The target is a DUF5783 family protein from Halobacteria: MATFDPEKFEDKYVHYFPELQRAYKNAFNRINEQYDSTLVHAIDQQVLNESEPFYEEGEFRIELPDDPYDRITGVVVEEEQFETVLEAHIEAIEAELERVFNI

The starting binder is a nanobody, numbered sequentially along its chain: QVQLAESGGGLVQPGGSLRLSCSASGGTSSLIIMGWYRQAPGKQRELVASIRIKVPSRTNYADSVKGRFTISRDNVEKRVYLEMNNLKPEDTAVYYCNAGTLTSSYWGQGTQVTVSS

All structures and binding outcomes here are computer predictions, not measurements.

## Variant 1: Ser30Lys/Thr103Tyr

Replacing Ser30 in CDR1 and Thr103 in CDR3 sharply reduced predicted binding. Ser30 had hydrogen-bonded to target Asn49 and Glu50, while Thr103 lay against target Asp44 and bonded to Gln45 and Asn49. With the larger side chains, no reliable binding position emerged, perhaps because of crowding.

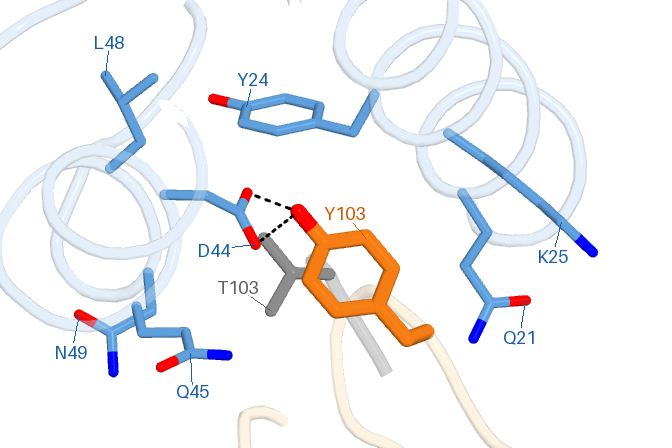
Thr103Tyr near target Asp44, Gln45 and Asn49, with the old side chain gray, the new one orange and target residues blue. Only one of the repeated predictions is pictured each time, with dashes for its possible hydrogen bonds; the description keeps to bonds found in a majority of the models.

## Variant 2: Ser104His/Ser105Thr

This CDR3 pair ranked lower than the starting design. Both serines had hydrogen-bonded to target Gln21, Ser104 through its backbone. His104 instead leaned on target Gln45 and Thr105 only grazed Gln21, so the lost bonds may explain the drop.

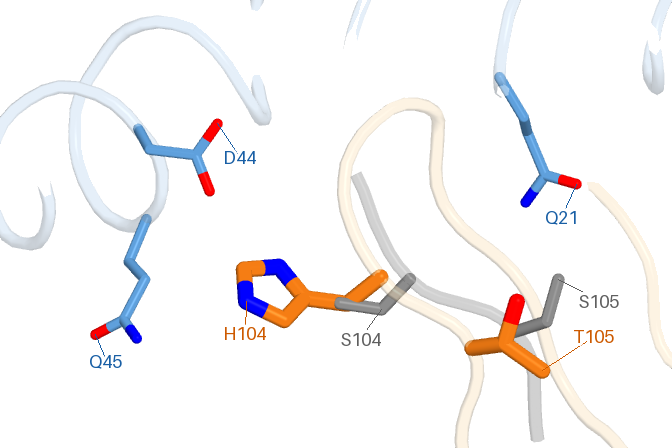
Ser104His/Ser105Thr with target Gln21, Asp44 and Gln45.

## Variant 3: Ser29Ala

Predicted binding was essentially unchanged by this CDR1 replacement. Neither serine nor alanine touched the target consistently, and the starting design remained the running best.

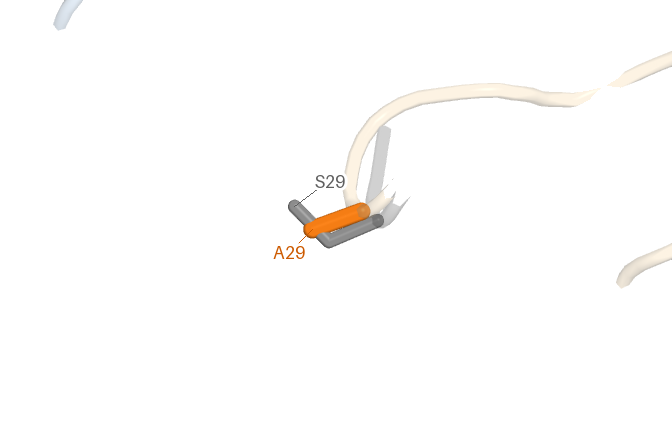
Ser29Ala, with no target residue close enough to draw.

## Variant 4: Arg58Gly/Gly100Glu

Together, these replacements improved predicted binding and became the running best. In CDR2, Gly58 gave up arginine's salt bridge to target Asp11 and its contact with Val14. In CDR3, where glycine had only brushed the target, Glu100 rested on Phe17 and hydrogen-bonded to Gln21. Binder Ser104 and Ser105 lost their bonds to Gln21, while Ser29 gained one to target Glu50. Glutamate's reach may have helped, but neither replacement was tested alone.

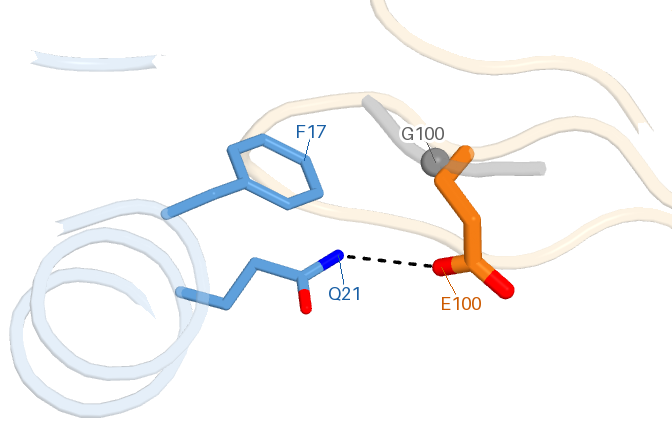
Gly100Glu with target Phe17 and Gln21.

## Variant 5: Ser29Ala/Thr101Ser

This pair ranked higher and was carried forward. Ala29 lost the new bond to target Glu50. In CDR3, Ser101 kept the backbone hydrogen bond to target Gln21 but dropped threonine's contacts with Asn49. Those losses do not explain the gain. Ser29Ala had been neutral before, but in a different background, so the credit stays with the pair.

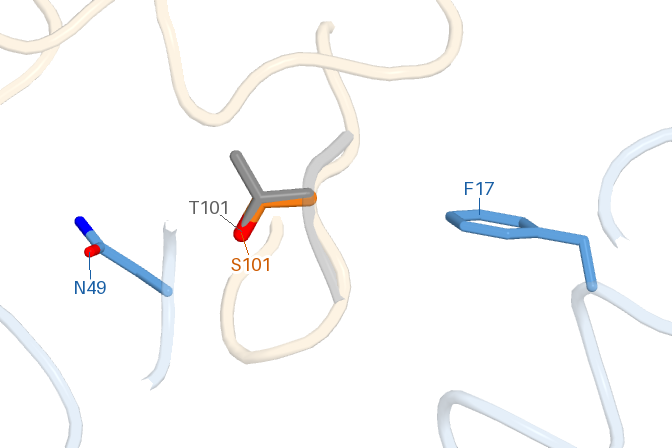
Thr101Ser with target Phe17 and Asn49.

## Variant 6: Ala29His/Ser101Leu

The predicted effect was strongly negative. His29 lay against target Glu50 and hydrogen-bonded to it, and Leu101 preserved the backbone bond to target Gln21. The contacts offer no clear cause, though either larger side chain may have fitted poorly.

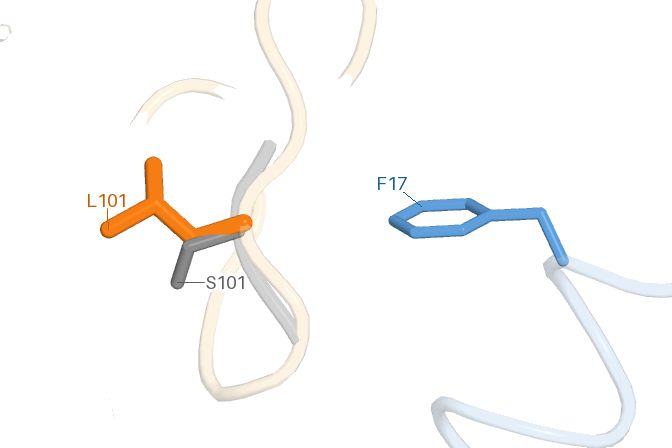
Ser101Leu beside target Phe17.

## Variant 7: Ser30Lys

On its own, this replacement ranked far below the running best. Lysine touched target Asn49 as serine had, and formed no salt bridge with nearby Glu50. The similar contacts leave the cause open, but this CDR1 site may not suit a long, charged side chain.

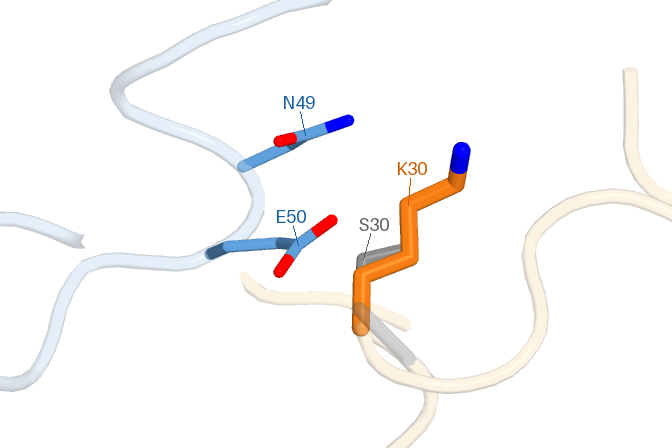
Ser30Lys with target Asn49 and Glu50.

## Variant 8: Leu102Pro

Proline at this CDR3 position was predicted to diminish binding greatly. Leucine had nestled against target Phe17, Leu20 and Tyr24, whereas proline reached only Tyr24 and Asn49. New hydrogen bonds from binder Ser30, Ser101 and Thr103 to Asn49 did not compensate. Leucine's hydrophobic fit probably mattered, and proline may also have constrained the loop.

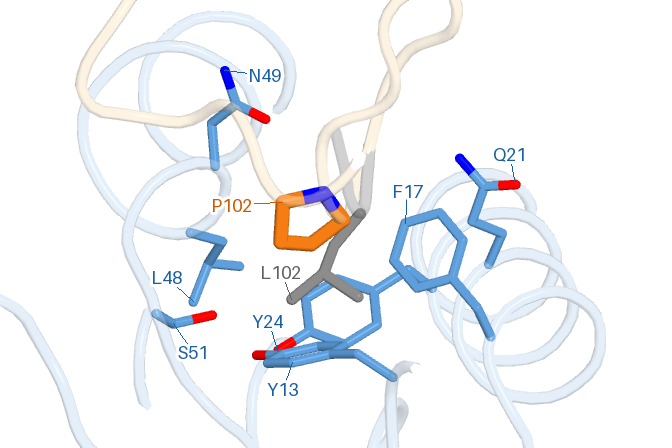
Leu102Pro among target Phe17, Tyr24 and Asn49.

## Variant 9: Pro56Arg/Thr103Lys

Predicted binding fell steeply. Pro56 in CDR2 had rested on target Val14, and Thr103 on target Asp44 and Asn49. With long, positive side chains at both sites, the complex had no dependable arrangement, even though an acidic partner had been within reach of position 103.

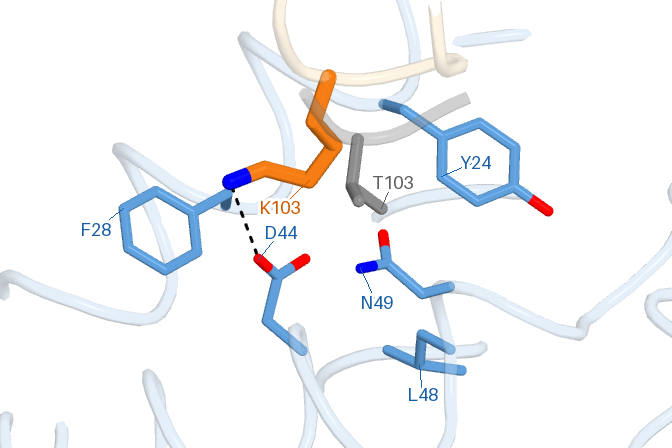
Thr103Lys near target Tyr24, Asp44 and Asn49.

## Variant 10: Glu100Gly/Thr103Val

These CDR3 replacements ranked lower. Gly100 lost glutamate's hold on target Phe17 and Gln21. Val103, shaped like threonine but lacking its hydroxyl, stayed against target Asp44 and Asn49. This fits a useful role for Glu100, although valine may share the responsibility.

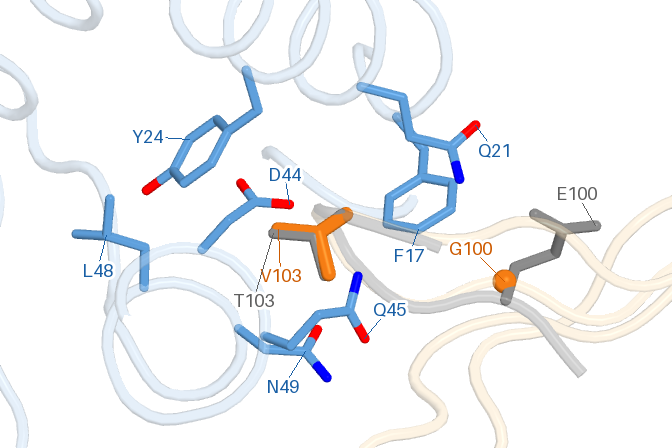
Glu100Gly/Thr103Val with target Phe17, Gln21, Asp44 and Asn49.

## Variant 11: Ser101Asn/Thr103His

This variant had much weaker predicted binding. Asn101 retained the backbone bond to target Gln21, and His103 kept threonine's contacts while adding a hydrogen bond to target Asp44. Binder Lys54 lost touch with target Tyr13. Extra bulk in CDR3 may have cost more than the new bond supplied.

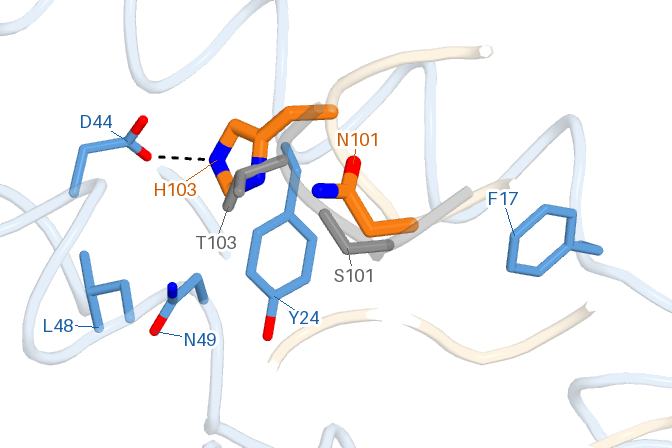
Ser101Asn/Thr103His with target Phe17, Asp44 and Asn49.

## Variant 12: Arg52Val

This single CDR2 replacement was predicted to boost binding and became the running best. Arg52 had formed a salt bridge with target Asp11 in the starting design, but by now only lay against Tyr13 and Val14. Valine kept the Tyr13 contact, binder Ser57 gained a hydrogen bond to Asp11, and binder Lys54 left Tyr13. A compact hydrophobic group plausibly suited the aromatic ring better than an unpaired charge.

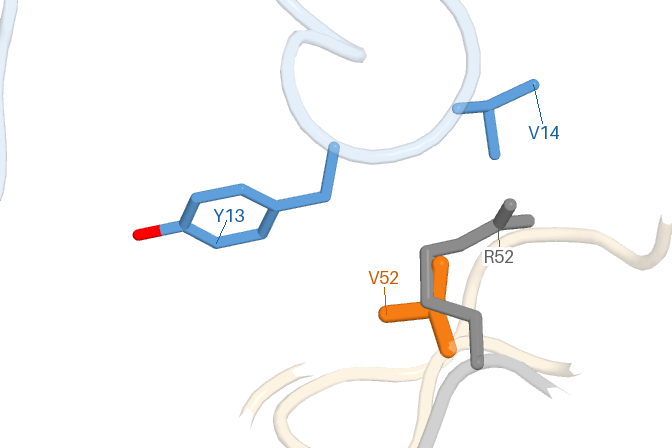
Arg52Val with target Tyr13 and Val14.

## Variant 13: Val55Thr/Tyr106Leu

The ranking hardly moved, and the pair was not kept. In CDR2, Thr55 settled against target Tyr13, which valine had only skimmed. In CDR3, Leu106 lost tyrosine's faint contact with target Gln45. Both positions seem peripheral, though small effects could have cancelled.

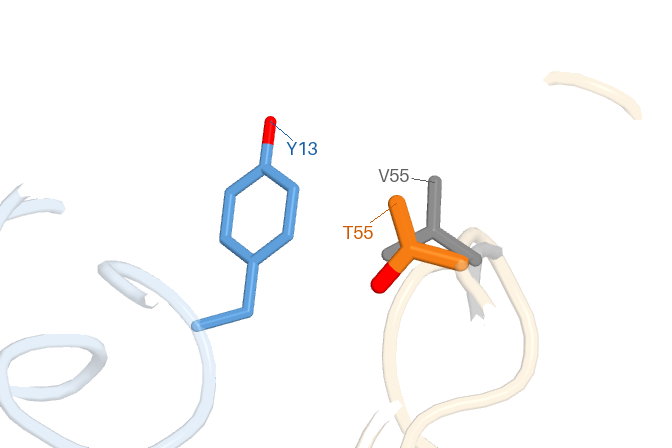
Val55Thr beside target Tyr13.

## Variant 14: Ile32Tyr/Ser101Met

Predicted binding was greatly reduced. In CDR1, Tyr32 kept isoleucine's contacts with target Tyr13 and Phe17 and added hydrogen bonds to the target backbone at Asn49 and Ser51. Met101 still bonded to target Gln21 through its backbone. However, binder Leu102 shifted from target Leu20 to Phe17, and Thr103 lost its packing against Asn49, suggesting that the added bulk displaced CDR3.

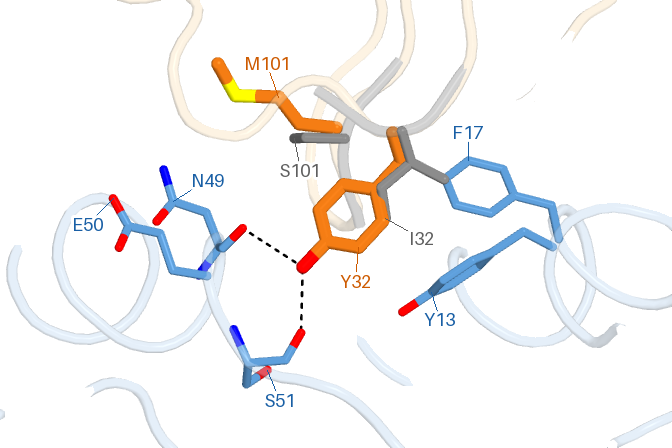
Ile32Tyr/Ser101Met with target Tyr13, Phe17, Asn49 and Ser51.

## Variant 15: Leu102Arg/Thr103Asn

This pair ranked far lower. Arg102 stayed against target Tyr24, hydrogen-bonded to Tyr13 and the Ser51 backbone, and made a salt bridge with Glu52, but lost Leu20. Asn103 traded threonine's packing and its bond to target Gln45 for a bond to Asp44. The new polar links apparently could not replace the close fit of leucine and threonine.

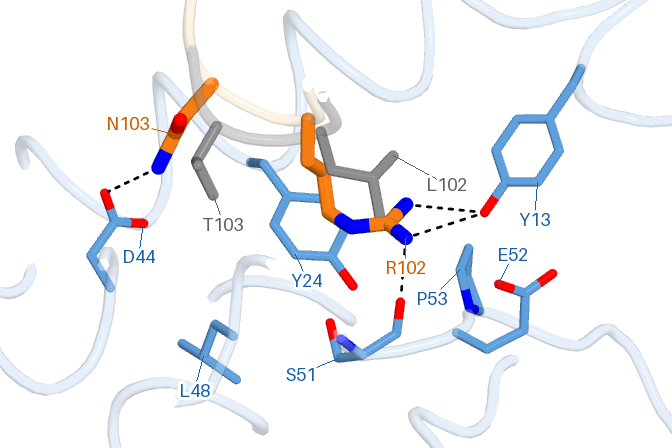
Leu102Arg/Thr103Asn with target Tyr13, Tyr24, Asp44, Ser51 and Glu52.

## Variant 16: Ser57Trp/Gly58Trp

Two tryptophans in CDR2 left predicted binding about the same and were not retained. Trp57 lost serine's hydrogen bond to target Asp11, while Trp58 lay against target Val14, which glycine had scarcely reached. This edge of the interface appeared to have room for bulk.

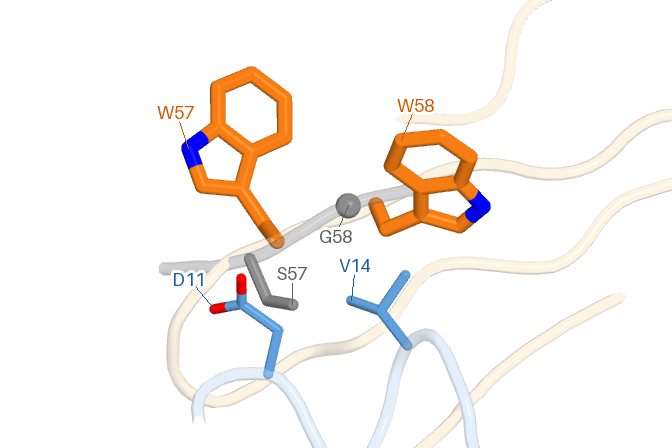
Ser57Trp/Gly58Trp with target Asp11 and Val14.

## Variant 17: Ser30Gly/Ser57Glu

The predicted effect was roughly neutral, so the running best stood. Gly30 only brushed target Asn49 and Glu50, and Glu57 lost the bond to target Asp11. New contacts may have compensated, including binder Ala29 with target Glu50 and binder Leu102 with target Phe17. Neither serine seemed essential.

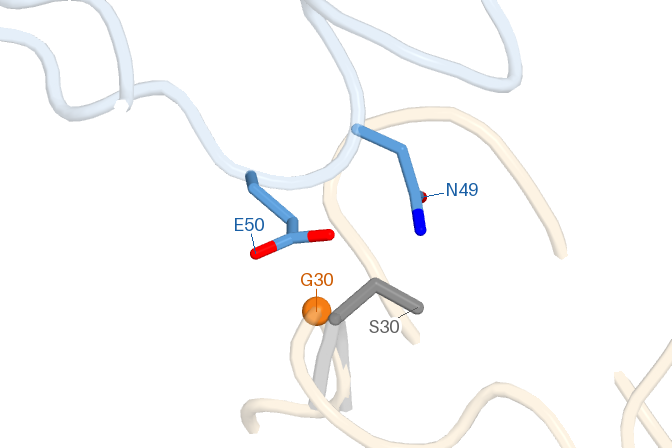
Ser30Gly with target Asn49 and Glu50.

## The overall best

Variant 12, carrying Ser29Ala/Arg52Val/Arg58Gly/Gly100Glu/Thr101Ser, ranked far above the starting design and had a confidently predicted interface.

Its sequence is: QVQLAESGGGLVQPGGSLRLSCSASGGTASLIIMGWYRQAPGKQRELVASIVIKVPSGTNYADSVKGRFTISRDNVEKRVYLEMNNLKPEDTAVYYCNAESLTSSYWGQGTQVTVSS

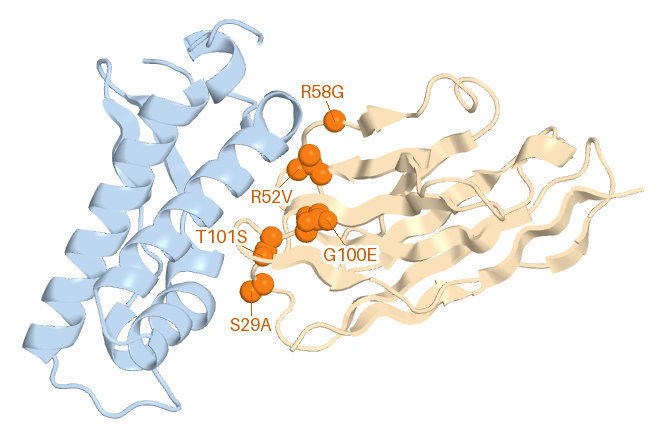
The final complex, with the target pale blue, the binder pale orange and side chains that differ from the start as orange spheres.

## What this target wants

The predictions favor compact hydrophobic side chains against the target's helical surface: binder Leu102 on Leu20 and Tyr24, Ile32 on Tyr13 and Phe17, Ile33 on Phe17, and Val52, in preference to arginine, on Tyr13.

Around these, they favor closely fitting polar residues. Binder Glu100 reaches target Phe17 and Gln21, Ser101 bonds to Gln21 through its backbone, and Thr103 sits against Asp44 and Asn49 while it and Ser104 bond to Gln45. Binder position 30 appears to prefer a small residue, whereas 57 and 58 tolerate variety.

The predictions argue against lysine at binder position 30, proline at 102, and anything larger than threonine at 101 or 103, although those enlargements always came with another replacement. Extra hydrogen bonds or a salt bridge did not rescue variants that put bulk into this central region.